The starting design was a nanobody that sat against a peptidyl-tRNA hydrolase from unclassified Klosneuvirinae, using its CDR loops and part of its framework. All structures and effects on binding described here are a prediction model's guesses, presumably sensible but never measured.

Target sequence: MEKPIVQYLIVNSDLNMGKGKIASQIGHCVNEITERIIISAYESKKPPEYYSTYMKWKMHGSAKIVLKASGEKLQELMKLDHCIPVYDAGKTQIEAGSLTCIGFYPSSEIGVLLKDLKLL

Starting nanobody: EVQLVESGGGLVQPGGSLRLSCTTSTSLSSLNYMGWYRQAPGKQRELVASINNAGIPRYADSMKGRFTISRDNARNTVFLEMNNLTTEDTAVYYCNAYEPGEDNELDTYWGQGTQVTVSS

Computed backbone of the complex, before any changes:
Amino acid sequence: MEKPIVQYLIVNSDLNMGKGKIASQIGHCVNEITERIIISAYESKKPPEYYSTYMKWKMHGSAKIVLKASGEKLQELMKLDHCIPVYDAGKTQIEAGSLTCIGFYPSSEIGVLLKDLKLL
Amino acid sequence: EVQLVESGGGLVQPGGSLRLSCTTSTSLSSLNYMGWYRQAPGKQRELVASINNAGIPRYADSMKGRFTISRDNARNTVFLEMNNLTTEDTAVYYCNAYEPGEDNELDTYWGQGTQVTVSS
Repeated sequence: MEKPIVQYLIVNSDLNMGKGKIASQIGHCVNEITERIIISAYESKKPPEYYSTYMKWKMHGSAKIVLKASGEKLQELMKLDHCIPVYDAGKTQIEAGSLTCIGFYPSSEIGVLLKDLKLL
Repeated sequence: EVQLVESGGGLVQPGGSLRLSCTTSTSLSSLNYMGWYRQAPGKQRELVASINNAGIPRYADSMKGRFTISRDNARNTVFLEMNNLTTEDTAVYYCNAYEPGEDNELDTYWGQGTQVTVSS
């Protein structure tokens, strides 16, 4: 059987964020990822492979798993392909603000690298 | 562990209608995803319809307009309304669900299936 496709989002557990802040930062991450995937597919002569994965993911429930990890761990993970960081508002243009969360494009493969993280 | 039980299959004439039910052993609100798949003899299992935990339905292109998926949280049941059936819809229909597991991957559950036969 094919592995399920999941979108993983990881919140920086070193920050003292309230529920509303966390929710909005996750929303920014999901929105940015979706825009990048759709725009790249629209502009391409051949849709990239991650677009096909994204469309399957949408058809099969758009599953998301939200995890938490230290800021240091997030810095390590954001070196991986198809990872989008989110920073605190107003500091993203010249100097990075606090790294609040990261998110990955929908994938059936990335979960093995995240198996030791805790659920939010 | 989640158990899924399908019902509502049977013999129906072309042009007819059926309503399939999938009852879960746990609350629907705790599941990420519910889906209906089908498998005709000699064919691969294919997605028919899905509904995510926000209640958003998706349909395979060939079923669009004829089939409707819905959920009833109070009865822990997902329905598939199938209209204007043809012999091409003859298959075993399976209910499927996902939820997060301990390894930050999705645990996948399948029912045993219910037979739908469309014949004159």

Numbering is sequential along each chain, not an antibody scheme, and residues are the nanobody's unless marked as the target's.

Y33 in CDR1, S50, N52 and R58 in CDR2, and framework residues Y37 and L47 gathered around target M59, H60 and G61, where a helix ends in a loop. In CDR3, Y98 and L106 rested on target P4, E105 formed a salt bridge with target K3, and N104 hydrogen-bonded to target Y8 and the backbone of target L114, K115 and L117. Framework W110 lay against target M1.

## Y33N + E99Q

Y33N + E99Q was predicted to strengthen binding and became the current lead. The tyrosine had only rested against target H60 and G61, whereas the smaller asparagine hydrogen-bonded to the backbone of target H60. N52 also gained a bond to the backbone of target G61. Position 99 in CDR3 had no lasting contact in either form, so N33 seems the likelier contributor, though it was not tested alone.

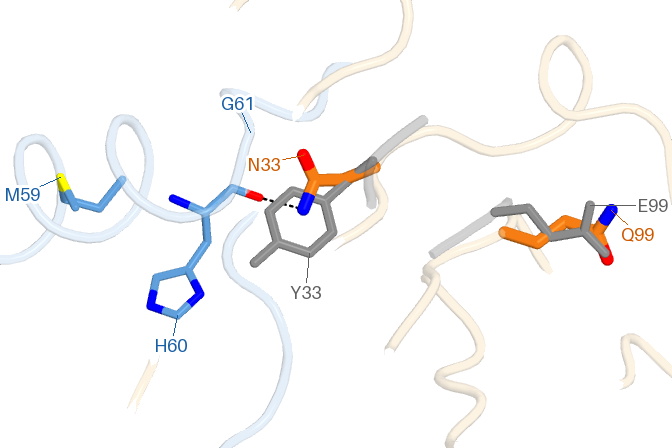
Y33N + E99Q with target M59, H60 and G61, showing old side chains in gray, new ones in orange and target residues in blue. Only one of the repeated predictions is pictured each time, with dashes for its possible hydrogen bonds; some don't hold up in repeat predictions, and the text doesn't count them.

## Y98Q + N104D

Predicted affinity was far lower for Y98Q + N104D, and the mutant could not be placed reliably on the target. Glutamine removed the ring lying on target P4. Aspartate, unlike asparagine, cannot donate side-chain hydrogen bonds, and its charge may have suited the backbone carbonyls near target K115 poorly.

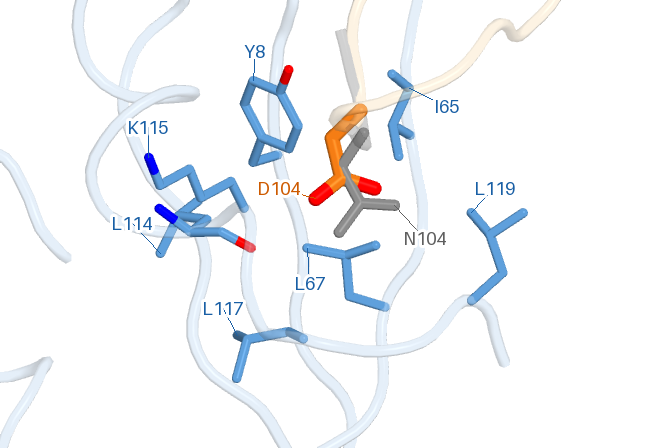
N104D with target Y8, L67, L114, K115 and L117.

## N52Q + E105W

N52Q + E105W was predicted to weaken binding sharply, leaving the bound arrangement uncertain. A longer amide at 52 may have overshot the backbone of target G61, while tryptophan put a bulky, neutral ring in place of the charge paired with target K3.

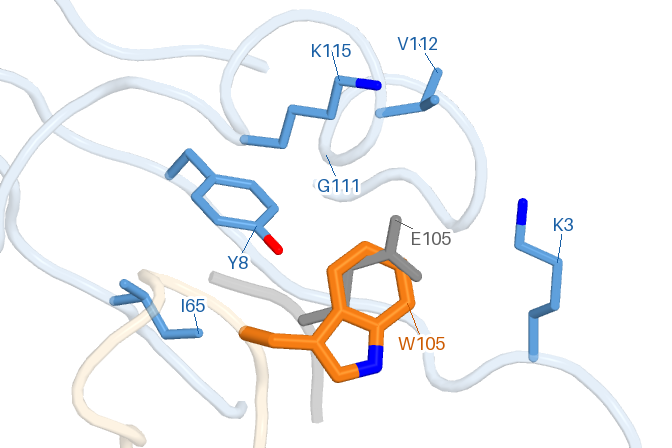
E105W with target K3, G111, V112 and K115.

## S50N + N104F

With S50N + N104F, predicted affinity fell far below that of the current lead. No dependable complex emerged to show why. Both original residues had hydrogen-bonded to the target's backbone, S50 at target M59 and N104 around target K115, and larger side chains may have disturbed that fit.

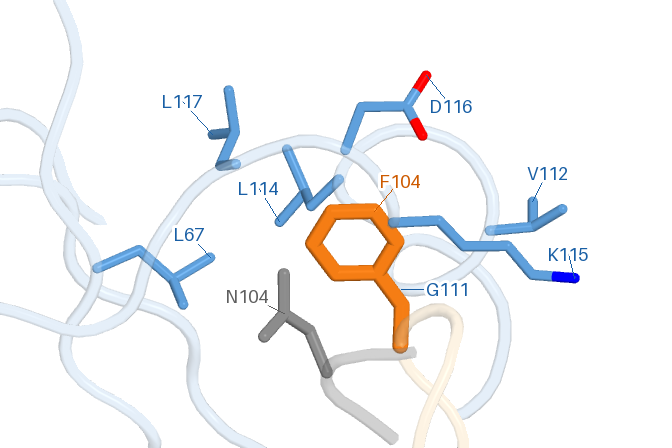
N104F laid onto the earlier design's pose, with target L67, L114, K115 and L117.

## R58L + L106R

The mutant R58L + L106R had much lower predicted affinity and no well-defined placement. Leucine removed a positive charge near target K58, which in principle relieves repulsion. However, L106 had nestled against target P4, V6 and I65, a nonpolar patch where burying arginine would probably be costly.

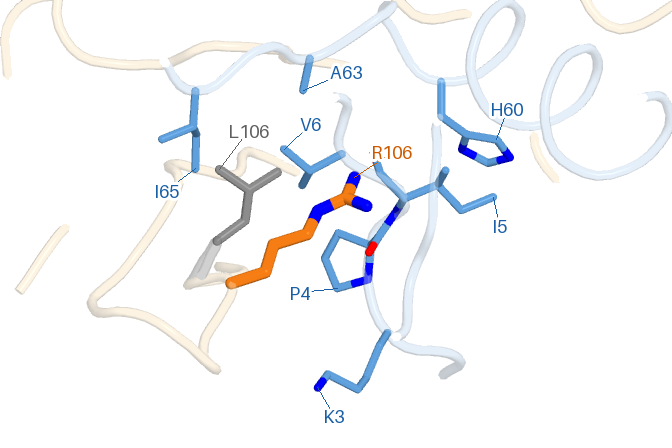
L106R laid onto the earlier design's pose, with target P4, V6 and I65.

## N32S + Y59R

N32S + Y59R left predicted affinity about the same and was not kept. In CDR1, serine gave up the hydrogen bond from N32 to the backbone of target K64 and merely grazed target G61 and A63, suggesting that this bond was dispensable. Position 59 in CDR2 only brushed target M59 with either side chain.

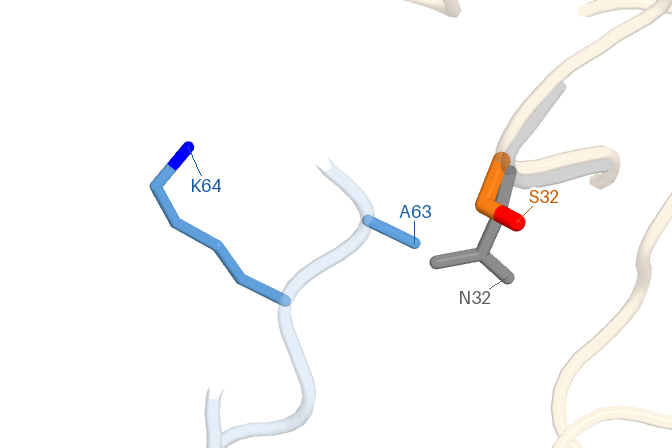
N32S with target A63 and K64.

## N32F + P100L

N32F + P100L was predicted to strengthen binding greatly, and both replacements joined Y33N + E99Q in the current lead. Phenylalanine traded the bond to target K64 for packing against target A63 and I65. In CDR3, proline had scarcely reached target I65, whereas leucine lay against both it and target L119. Covering more nonpolar surface probably explains the gain, though the share of each replacement is unknown.

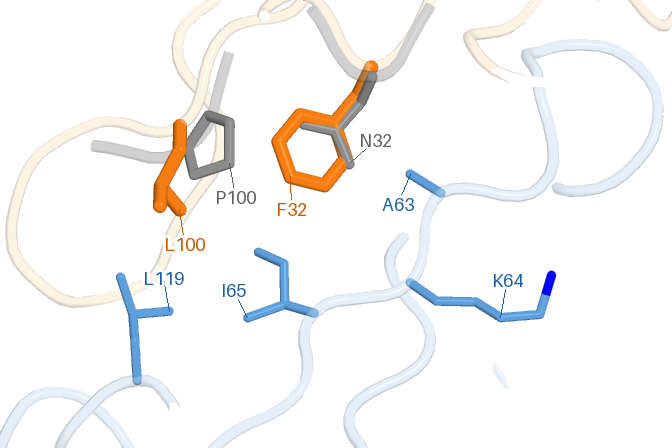
N32F + P100L with target A63, K64, I65 and L119.

## S50K + D103T

Predicted affinity dropped steeply with S50K + D103T. Lysine leaned on target H60 but lacked serine's bond to the backbone of target M59. F32 also lost contact with target A63, and N52 its bond to target G61, as though the long side chain had pried this region open. In CDR3, D103 had rested on target K115, which threonine only skimmed.

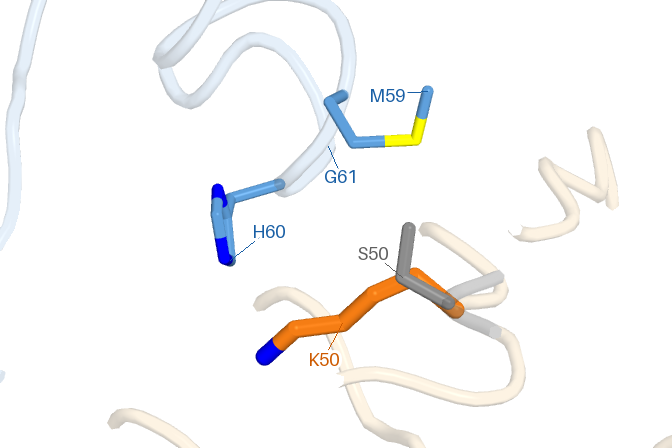
S50K with target M59, H60 and G61.

## R58Y + L106S

R58Y + L106S was predicted to weaken binding severely, and its position on the target was unresolved. Small, polar serine would probably cover target P4, V6 and I65 poorly compared with leucine. A rigid ring where arginine had lain along target K58 and M59 may also have contributed.

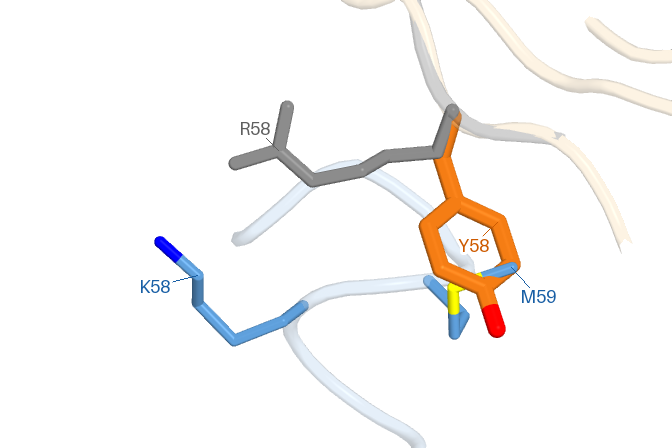
R58Y laid onto the earlier design's pose, with target K58 and M59.

## N52T + N104L

For N52T + N104L, predicted affinity was far lower. Threonine still touched target G61 but no longer bonded to its backbone. Leucine kept the main-chain bond to target Y8 and packed against target L67, K115, L117 and L119, but lost asparagine's bonds to the target's backbone. The added packing apparently could not make up for the polar contacts lost at the two sites.

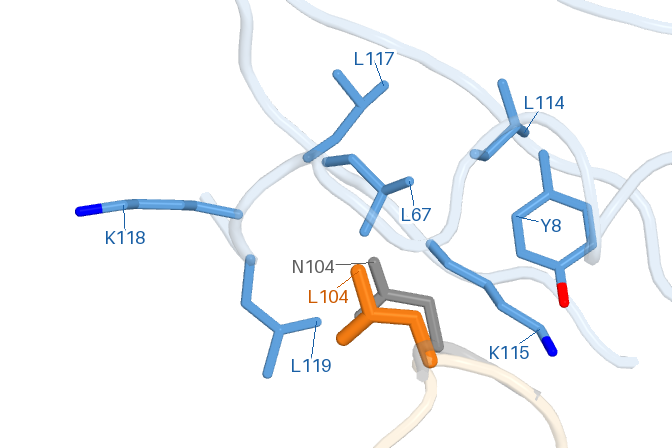
N104L with target Y8, L67, K115, L117 and L119.

## R58L + D103S

R58L + D103S was predicted to weaken binding. Leucine stayed on target M59 and removed the like-charge pairing with target K58, but also stopped packing against that lysine, so arginine's reach may have been useful. Serine touched target K115 as aspartate had. Nearby, E105 lost the hydrogen bond it made in the current lead to the backbone of target V112.

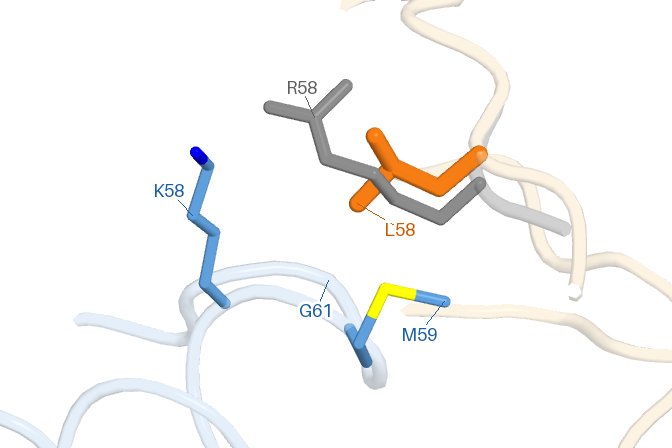
R58L with target K58, M59 and G61.

## N33E + E105S

A large loss of predicted affinity followed N33E + E105S, with no trustworthy bound structure. Glutamate, longer than asparagine and unable to donate a side-chain hydrogen bond, may have been a poor partner for the backbone of target H60. Serine was perhaps too short to keep the contacts of E105 with target G111 and V112.

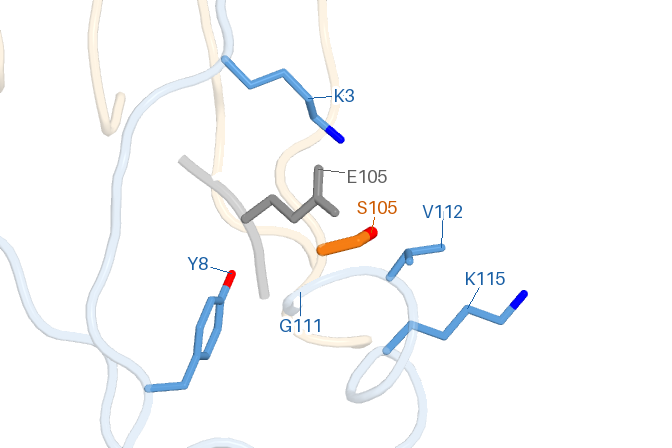
E105S with target K3, G111 and V112.

## D103W + N104F

D103W + N104F had lower predicted affinity than the current lead. Tryptophan remained against target K115. Phenylalanine kept the main-chain bond to target Y8 and packed widely, but gave up the bonds to the backbone of target L114, K115 and L117. L100 also slipped off target L119, and E105 lost its bond to target V112. Again, bulk seemed a poor substitute for the amide.

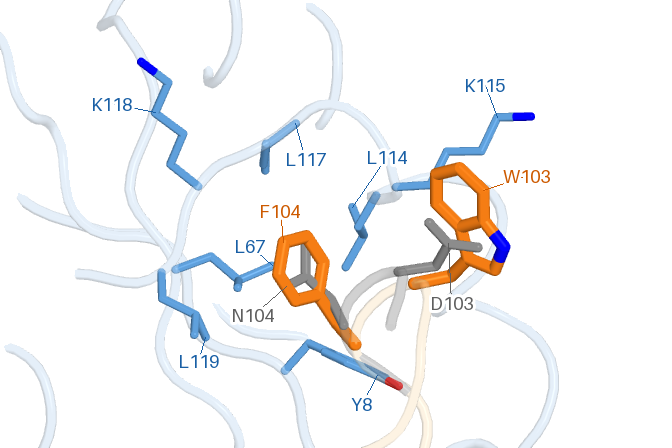
D103W + N104F with target Y8, L67, L114, K115 and L117.

## R58M + D103F

Predicted affinity was essentially unchanged by R58M + D103F, so the current lead stood. Methionine preserved packing on target K58 and M59 without the positive charge, consistent with length mattering more than charge here. Phenylalanine took over the contact with target K115. E105 again lost its bond to target V112, which suggests that bond was not essential.

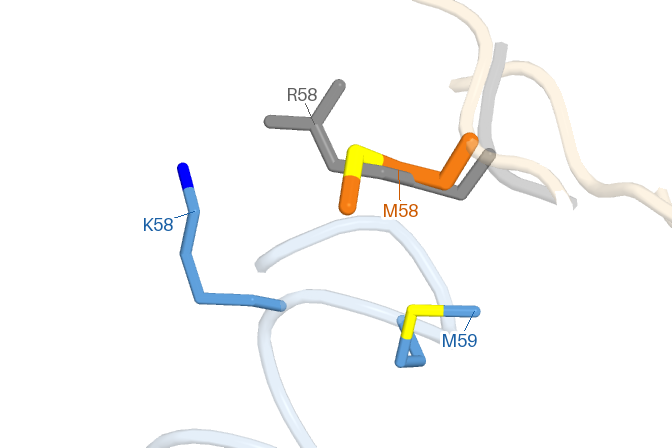
R58M with target K58 and M59.

## F32D + N33S

F32D + N33S was predicted to weaken binding greatly and gave no convincing complex. Aspartate put a charge where phenylalanine had covered nonpolar target A63 and I65, and serine may have fallen short of the backbone of target H60. Either could account for the loss.

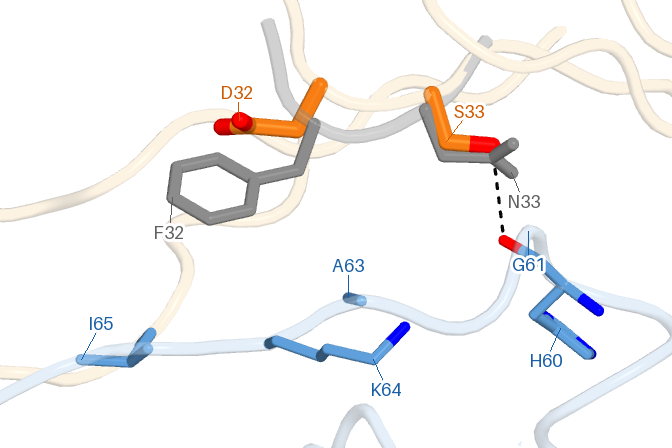
F32D + N33S with target H60, G61, A63 and I65.

## S50T + D103H

S50T + D103H made no clear difference to predicted affinity and was not carried forward. Threonine, which also bears a hydroxyl, kept the bond to the backbone of target M59, and histidine stayed against target K115. The contact of L47 with target H60 and the bond from E105 to target V112 disappeared without evident net cost.

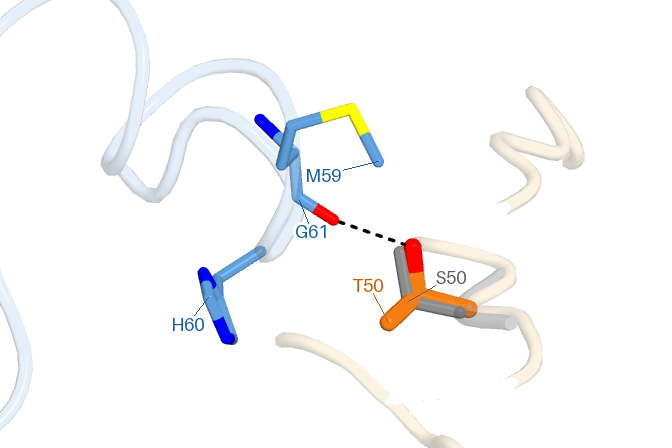
S50T with target M59, H60 and G61.

## L106V + T108K

Predicted affinity was much lower with L106V + T108K. Valine still touched target P4, V6 and I65. In CDR3, T108 had hardly met target P4, whereas lysine bonded to the backbone of target E2. N104 lost its bond to target K115, hinting at a shifted loop, but the contacts do not readily explain so large a drop.

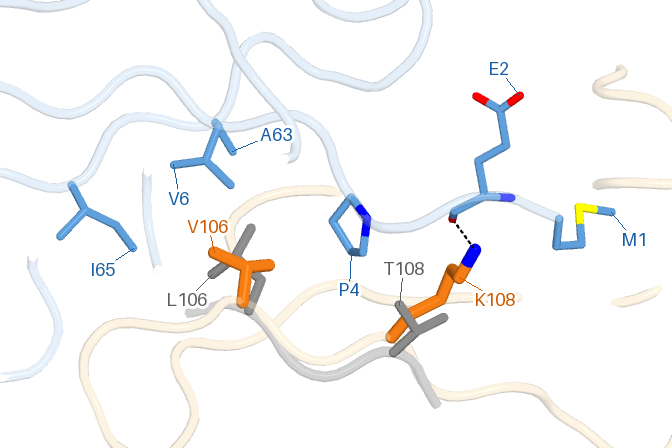
L106V + T108K with target E2, P4, V6 and I65.

## The design and its target

The best design overall was Y33N + E99Q + N32F + P100L, with a confidently modelled interface and far higher predicted affinity than the start.

Final nanobody: EVQLVESGGGLVQPGGSLRLSCTTSTSLSSLFNMGWYRQAPGKQRELVASINNAGIPRYADSMKGRFTISRDNARNTVFLEMNNLTTEDTAVYYCNAYQLGEDNELDTYWGQGTQVTVSS

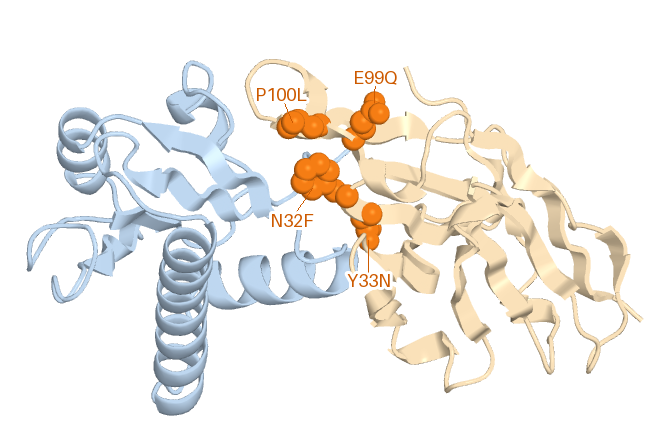
The whole final complex, with the target pale blue, the binder pale orange and side chains that differ from the start as orange spheres.

Because replacements came in pairs, preferences at single positions are inferences. The predictions favor compact polar side chains where the target offers its backbone: asparagine at 33 and 52 and serine or threonine at 50 for target M59 to G61, and asparagine at 104 for target L114, K115 and L117. They favor hydrophobic side chains around target I65, with F32 also covering target A63, L100 reaching target L119, and L106 lying on target P4 and V6. Y37, L47 and Y98 completed the packing around target H60.

Position 58 appeared to suit a long, flexible side chain such as arginine or methionine, and 103 accepted phenylalanine or histidine. E105 is the cautious choice, since both mutants replacing it fared much worse. The predictions argue against charge at 32 or 33, bulk at 50, a shorter or polar residue at 106, and trading the hydrogen bonds of N104 for extra packing.